Client: How does a minibinder grip a surface where charged lysines, arginines and glutamates lie among small nonpolar alanines and prolines? That is the problem posed by this largely helical site on a bacterial DUF4276 family protein.

The target sequence is: MKVLIIPEDQELDRYVLKPVVERLFAELARPARIDVLPEPRLRGSSQALDPQTIAAIVRDNPMTDLFLLIVDRDCDRDAHVSKLAARVAEHPDKLIGCLAVEEVECWLLALSDTLPASWREIREHCDPKERYVEPFLAARGSSSPGRGRKAAMRELAGNWRRLVSRCPEIQELSTRIASWLGAREH

The starting binder is: MKKINFKIIEEILKEFEKFYDEIEEIEDEEEIKKFLTKVKNYLKKRIDYFDKDKKEFLEDFIEALNEDPEFAYFDIENFLPYEKYLFQ

The predicted pose of the binder on its target:
Amino acid sequence: MKVLIIPEDQELDRYVLKPVVERLFAELARPARIDVLPEPRLRGSSQALDPQTIAAIVRDNPMTDLFLLIVDRDCDRDAHVSKLAARVAEHPDKLIGCLAVEEVECWLLALSDTLPASWREIREHCDPKERYVEPFLAARGSSSPGRGRKAAMRELAGNWRRLVSRCPEIQELSTRIASWLGAREH
Amino acid sequence: MKKINFKIIEEILKEFEKFYDEIEEIEDEEEIKKFLTKVKNYLKKRIDYFDKDKKEFLEDFIEALNEDPEFAYFDIENFLPYEKYLFQ
Repeated sequence: MKVLIIPEDQELDRYVLKPVVERLFAELARPARIDVLPEPRLRGSSQALDPQTIAAIVRDNPMTDLFLLIVDRDCDRDAHVSKLAARVAEHPDKLIGCLAVEEVECWLLALSDTLPASWREIREHCDPKERYVEPFLAARGSSSPGRGRKAAMRELAGNWRRLVSRCPEIQELSTRIASWLGAREH
Repeated sequence: MKKINFKIIEEILKEFEKFYDEIEEIEDEEEIKKFLTKVKNYLKKRIDYFDKDKKEFLEDFIEALNEDPEFAYFDIENFLPYEKYLFQ
């Protein structure tokens, strides 16, 4: 089975999303080939939620069994929920959506037992990447790929349960994938 | 129902704990390539102990290491959580 992740920004988000989704499928005991969309380059939620862009991605990747559209909520919950639901409805057999709260980079912080603020404050902030994640990565050195994201995601193996506990959107994604797998005929 | 050789699975999982620790210490690109060759050869020598579905899983894992060596660290890390799948 082939799974393709559609993020808002492939260059940075791949270092967080690919290992998280790989672990999610391993936890489901459902082997899958997990990749991040190589092309077209996406540069934010406007492009990632654009109906023509998503339709072209689905059309141009006919060998892909499942697409995961993972976008930031960005304190724009009603608009992003509506747009994401619309994209999923246009491709119901191939597309599952996930809204990261409030940005995907927060999943990286969720792995750590040392946080730059309370977890509630981080989850409620509309720009946690700039406010909390980038300073956290800078303090750890920025030489690893993804401006430090690759090295920071090393903590995933030992902290999966913490991540899922702190980020309920990951459990919601897992439930949707499990339902999709159960509905799929083999 | 096929007999599952749990000892082989246990040995592979223990070896992957070591592979995971070992790759953490490697930063040189050429040394990473040599290490990944070691991991792939280790699995290839053992792949015939598995049924069709698990052979395909191991073959896909080997191919992922070939196609995207940049992510090999995560591929090796995420092998261990497949413990439940391997014992099925």

Consultant: It has to cover the nonpolar patches while leaving each charge a partner or access to water. The starting binder meets the site mainly through helix 4 and the preceding loop, with help from helices 1 and 3. Structures and outcomes alike are a computer model's judgments, with nothing measured in a lab. Each trial alters the best binder so far, the template, and is compared with it.

Client: What happens in the first trial, with p.Glu70Leu and p.Glu77Trp?

Consultant: Predicted binding is far weaker, so the template stays. In the binder's loop, Glu70 lies against target Tyr15 and hydrogen-bonds to it, while Glu77 in helix 4 bonds to the backbone of target Ala157. Leucine's side chain cannot hydrogen-bond, and tryptophan is much bulkier than glutamate. Either could be responsible, but the variant cannot be placed reliably on the target.

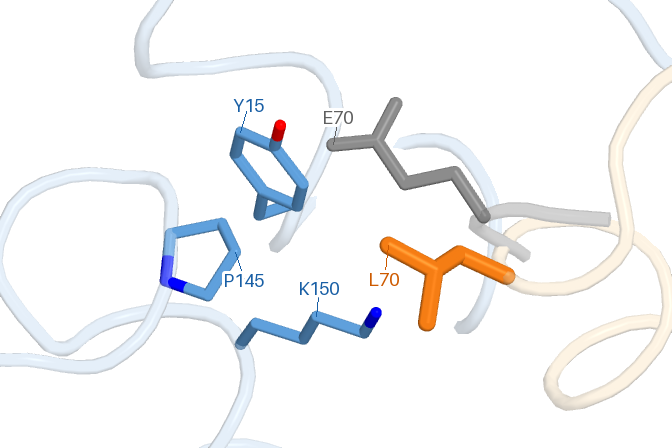
The p.Glu70Leu variant is overlaid on the template's pose, with the old side chain gray, the new one orange, and target Tyr15, Pro145 and Lys150 blue. Throughout, dashed lines are the polar contacts of just the one model drawn; the text counts only contacts that most of the models share.

Client: What about p.Glu70Asp with p.Asp75Tyr?

Consultant: That pair ranks far worse and yields no dependable complex. Aspartate keeps the charge at binder position 70 but may be too short to reach target Tyr15. In helix 4, tyrosine removes an acid lying near target Glu22 but adds a large ring. This trial cannot separate their effects.

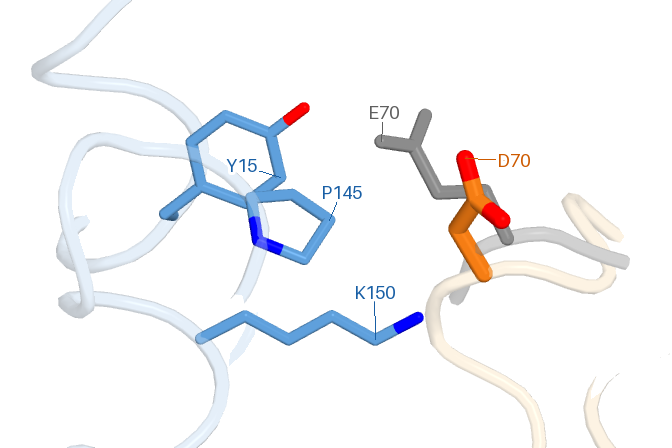
Replacement p.Glu70Asp is shown with target Tyr15, Pro145 and Lys150.

Client: And p.Asp75Tyr alone?

Consultant: Predicted affinity is far lower. Removing the like-charge pairing of binder Asp75 and target Glu22 sounds helpful, yet the binder's placement becomes uncertain, and the contacts do not explain why. On this template the tyrosine is enough to cause a large loss, so the previous trial says little about Asp70.

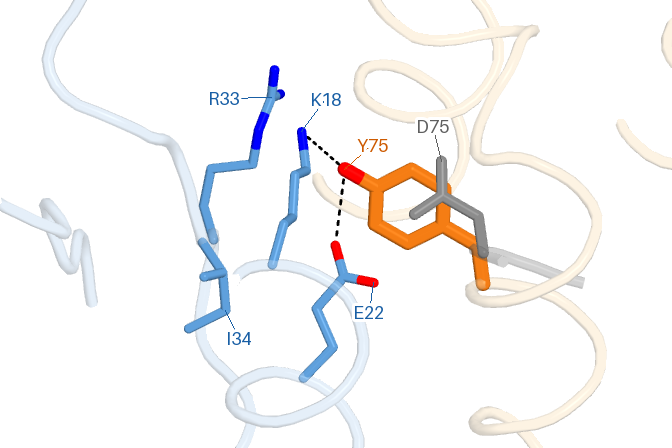
Replacement p.Asp75Tyr appears with target Lys18, Glu22, Arg33 and Ile34.

Client: How do p.Glu77Pro and p.Tyr85Phe fare, both in helix 4?

Consultant: Together they are predicted to weaken binding greatly, leaving the new contacts unknown. Binder Tyr85 rests on target Ala29 and Pro31, which phenylalanine should also manage. I suspect the proline more: it gives up Glu77's hydrogen bond to target Ala157 and lacks the backbone amide hydrogen that helps hold a helix together.

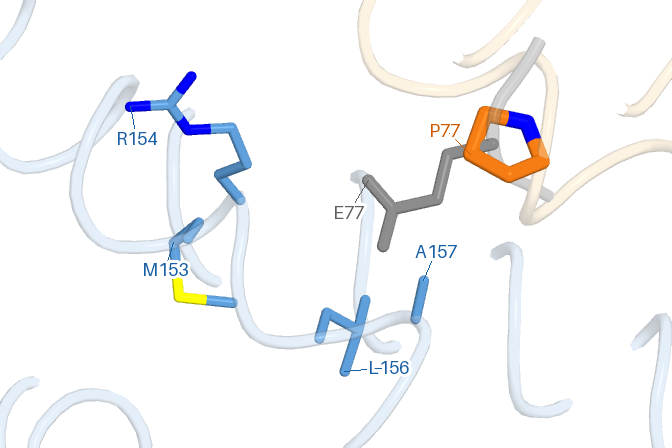
The p.Glu77Pro variant is overlaid on the template's pose beside target Met153, Arg154 and Ala157.

Client: What comes of p.Phe71Trp with p.Phe74Tyr?

Consultant: The variant ranks far worse. In the loop, Trp71 keeps phenylalanine's contacts with target Arg14, Tyr15 and Lys18 and adds Pro19. In helix 4, Tyr74 still meets target Pro19 and Met153, but hydrogen-bonds to the Lys150 backbone instead of nestling against that residue.

Elsewhere, binder Asp68 loses its salt bridge to target Lys18, Glu70 its packing against target Tyr15, and Glu77 its bond to target Ala157. The larger side chains may be pushing their neighbours out of position.

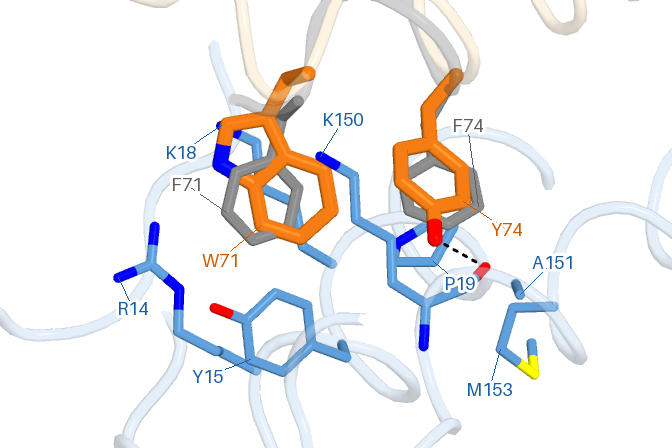
Replacements p.Phe71Trp and p.Phe74Tyr are drawn among target Arg14, Tyr15, Lys18, Pro19, Lys150 and Met153.

Client: And p.Glu63Asp with p.Tyr82Lys?

Consultant: Predicted binding is much weaker, with no trustworthy arrangement of the chains. In the template, Glu63 of helix 3 leans on target Arg33, and Tyr82 of helix 4 covers target Phe25, Ala26 and Pro31. A charged lysine seems poorly suited to that nonpolar patch, though shortening the acid may also matter.

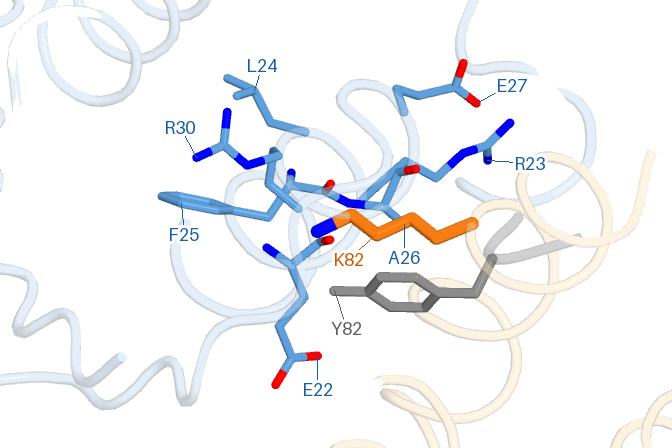
The p.Tyr82Lys variant is superimposed on the template's pose near target Phe25, Ala26 and Arg30.

Client: What do p.Glu67Gly and p.Phe71Ser do?

Consultant: They lower predicted affinity sharply, and the binder finds no reliable position. Glycine removes the salt bridge from Glu67 to target Arg33 and may loosen helix 3. Serine removes the ring that lies across target Arg14, Tyr15 and Lys18. Either loss, or both, could account for the drop.

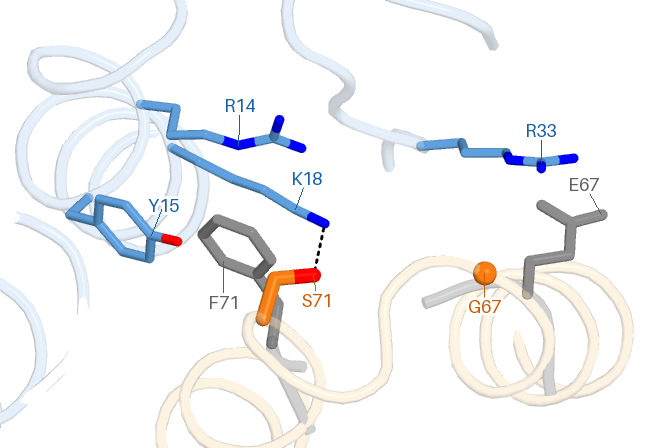
Replacements p.Glu67Gly and p.Phe71Ser appear with target Arg14, Tyr15, Lys18 and Arg33.

Client: How about p.Glu67Tyr with p.Tyr82Met?

Consultant: It ranks about the same, and the template is kept. Binder Tyr67 gives up the bridge to target Arg33 without finding a steady partner. Met82 retains target Ala26 and Pro31 but loses Phe25. Meanwhile, binder Phe71 gains target Pro19, and binder Pro81 gains target Ala26. The bridge seems dispensable in this combination, and methionine may be a passable nonpolar substitute for the ring.

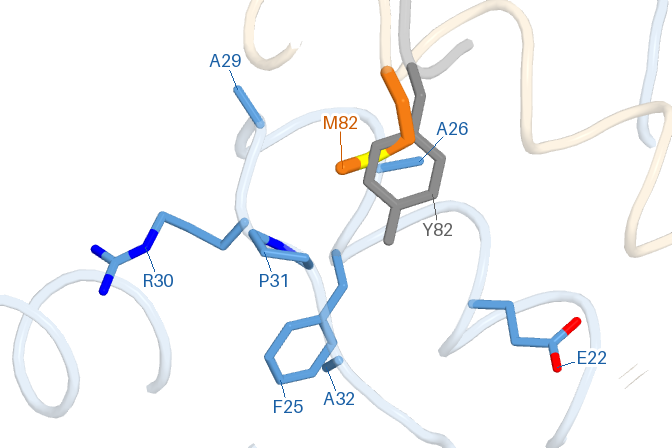
Replacement p.Tyr82Met is shown with target Phe25, Ala26, Ala29 and Pro31.

Client: What follows from p.Glu77Asn with p.Tyr85Phe?

Consultant: Predicted binding is stronger, and both replacements enter the template. Binder Asn77 still touches target Ala157, without glutamate's hydrogen bond, while Phe85 covers target Ala29 and Pro31 as tyrosine does. Binder Phe71 and Pro81 gain target Pro19 and Ala26 respectively, and Asn78 loses its hydrogen bonds to the target.

Those packing gains also appear in the preceding trial, so they do not fully explain the improvement, and neither replacement can take sole credit. Phe85's presence here does add to the suspicion against Pro77 earlier.

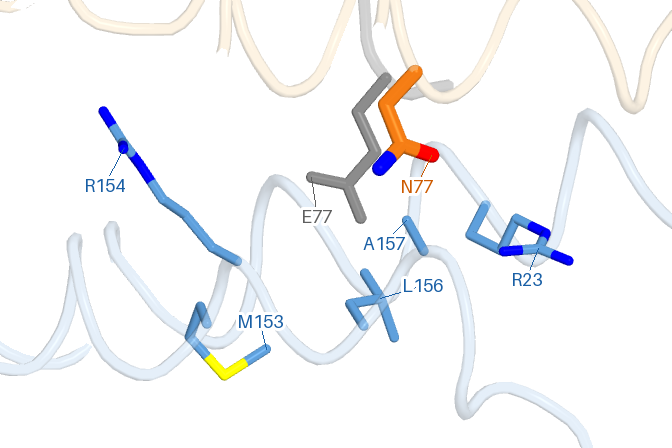
Replacement p.Glu77Asn is drawn with target Arg23, Met153, Arg154 and Ala157.

Client: What about p.Phe74Tyr with p.Asn78Arg?

Consultant: Predicted affinity is far lower, and the complex is too uncertain to read. Binder Asn78, in helix 4, sits against target Glu22 and Arg23, so arginine there could crowd the site or repel Arg23. Tyrosine adds a hydroxyl where Phe74 meets target Pro19, Lys150 and Met153. It now features in two large losses, though never alone.

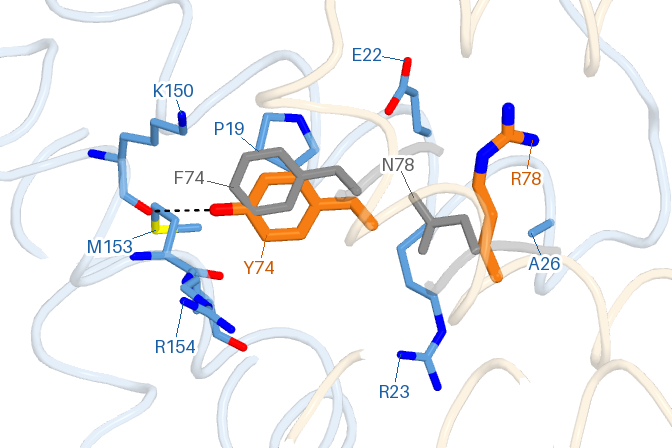
Replacements p.Phe74Tyr and p.Asn78Arg appear among target Pro19, Glu22, Arg23 and Met153.

Client: And p.Asn78Glu with p.Phe85Met?

Consultant: These rank far worse, with no credible placement. Glutamate at binder position 78 brings a negative charge toward target Glu22, while methionine swaps the flat ring on target Ala29 and Pro31 for a flexible chain. Position 78 faces both charges and may prefer a neutral residue, but the accompanying replacements keep that tentative.

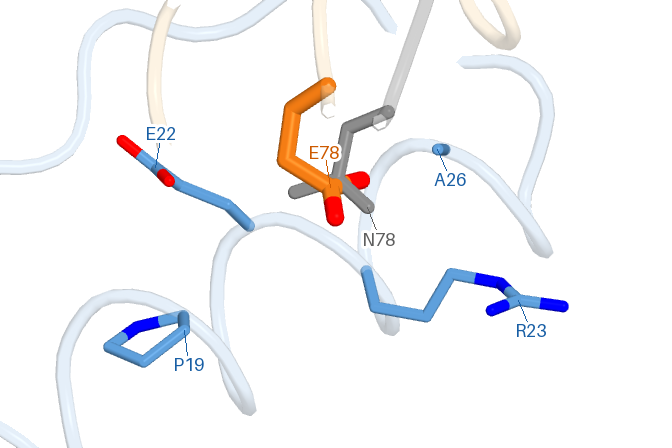
Replacement p.Asn78Glu is shown beside target Pro19, Glu22, Arg23 and Ala26.

Client: What does p.Pro81Val do in helix 4?

Consultant: It is predicted to strengthen binding and joins the template. Valine keeps proline's contacts with target Arg23 and Ala26 and extends to Glu27. Binder Asp68 gains a salt bridge to target Arg14, Phe74 trades target Lys150 for Arg154, and Asn78 trades target Glu22 for Ala26. This single replacement earns the credit, perhaps through broader packing or a more regular helix once proline is gone.

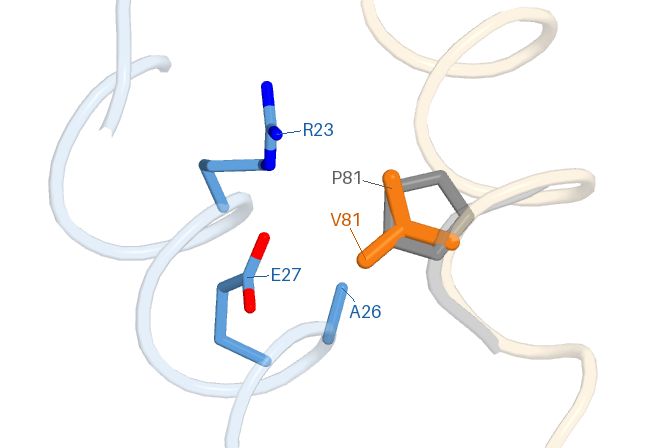
Replacement p.Pro81Val is drawn with target Arg23, Ala26 and Glu27.

Client: How does p.Glu67Gln with p.Val81Arg compare?

Consultant: Predicted binding is weaker, so Glu67 and Val81 stay. Glutamine turns the salt bridge with target Arg33 into a hydrogen bond. Binder Arg81 still touches target Arg23 and Ala26, but loses Glu27 and brings its positive charge close to Arg23. Repulsion is a plausible cause, with the lost bridge possibly contributing.

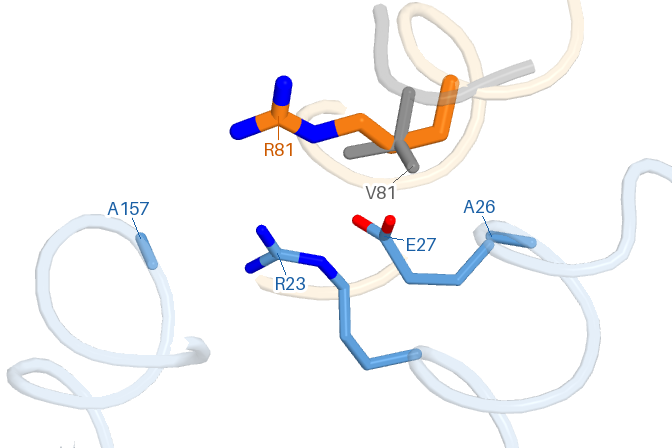
Replacement p.Val81Arg appears with target Arg23, Ala26, Glu27 and Ala157.

Client: What happens with p.Tyr20Phe and p.Asp75Tyr?

Consultant: Predicted affinity is higher, and both are carried forward. In helix 1, Phe20 keeps tyrosine's contact with target Ala157. Binder Tyr75 now lies against target Glu22, where aspartate posed a like charge, and hydrogen-bonds to target Lys18. Binder Tyr73 gains a bond to the backbone of target Arg154, although Asp68 and Phe71 let go of target Arg14.

The same Tyr75 ranks far worse in the starting binder. Its effect therefore seems to depend on context, whether Phe20, the intervening helix 4 replacements or both.

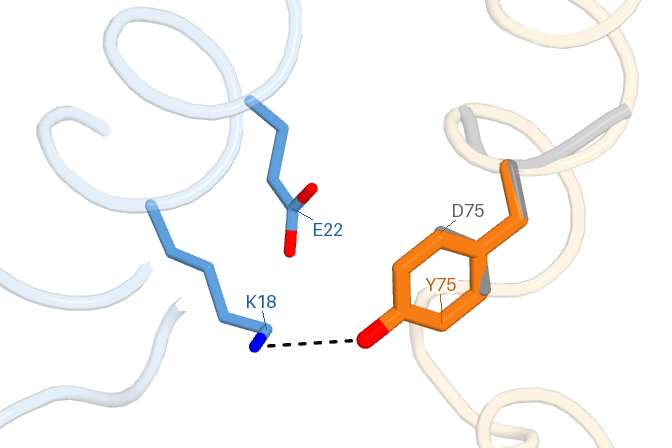
Replacement p.Asp75Tyr is shown with target Lys18 and Glu22.

Client: And p.Phe57Tyr with p.Glu70Tyr?

Consultant: The pair is predicted to weaken binding greatly. In helix 3, either ring at position 57 touches target Pro31. Binder Tyr70, however, settles against target Pro145 and Lys150, giving up Glu70's contacts with target Tyr15 and its backbone hydrogen bond to Lys150. Binder Asp68 also loses its bridge to target Lys18. The disturbed loop looks the likelier cause.

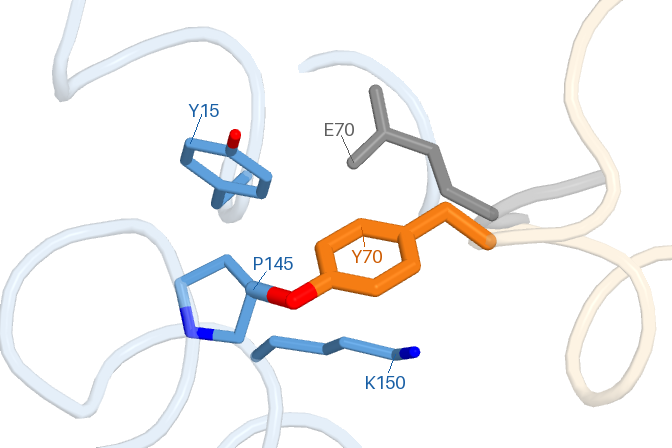
Replacement p.Glu70Tyr is drawn beside target Tyr15, Pro145 and Lys150.

Client: What is the effect of p.Phe74Leu?

Consultant: Predicted affinity is essentially unchanged, and Phe74 stays. Its ring spans target Pro19, Met153 and Arg154, whereas leucine meets target Lys18, Pro19 and Glu22. Binder Glu70 and Tyr73 lose their hydrogen bonds to target Tyr15 and Arg154 respectively. The new packing may compensate, which suggests that this position does not require an aromatic ring.

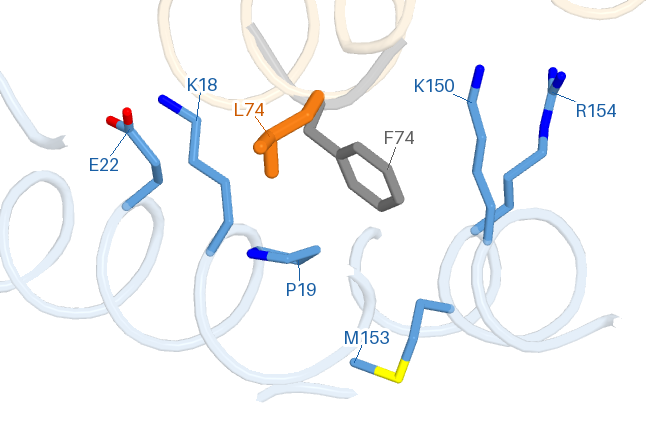
Replacement p.Phe74Leu appears among target Lys18, Pro19, Glu22, Met153 and Arg154.

Client: What about p.Glu24Asp in helix 1?

Consultant: It ranks about level with the template and is not adopted. Binder Glu24 only grazes target Arg154, while aspartate forms a salt bridge with it. Such a peripheral pairing may gain little more than it costs to draw the charges away from water.

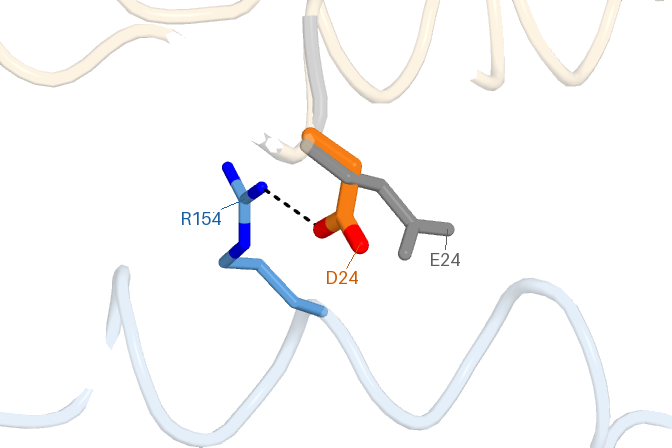
Replacement p.Glu24Asp is shown with target Arg154.

Client: Which design comes out best overall?

Consultant: The one carrying p.Tyr20Phe, p.Asp75Tyr, p.Glu77Asn, p.Pro81Val and p.Tyr85Phe. It ranks far better than the start, and its interface is predicted with confidence.

Its sequence is: MKKINFKIIEEILKEFEKFFDEIEEIEDEEEIKKFLTKVKNYLKKRIDYFDKDKKEFLEDFIEALNEDPEFAYFYINNFLVYEKFLFQ

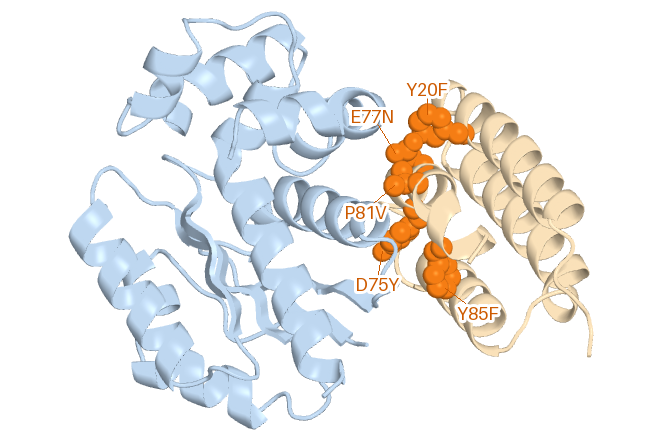
The whole final complex shows the target in pale blue and the binder in pale orange, with side chains that differ from the start as orange spheres.

Client: So what does this target want from a binder?

Consultant: The predictions favor an uncharged, largely nonpolar face on helix 4. That means phenylalanine or leucine at binder position 74 over target Pro19, valine at 81 against target Ala26, tyrosine or perhaps methionine at 82, and a ring at 85 over target Ala29 and Pro31. Compact, neutral asparagines suit 77 and 78. Binder Phe20 and Tyr73 cover target Ala157, while Tyr75 suits target Lys18 and Glu22, though only alongside other replacements.

They also favor keeping the binder's loop intact, with Asp68 pairing with target Lys18, Glu70 bonding to target Tyr15, and Phe71 lying across both target residues. They argue against proline at 77 or 81, charge at 78, positive charge at 81 or 82, tyrosine at 74, and resizing 70 or 71, although most of those warnings come from paired replacements.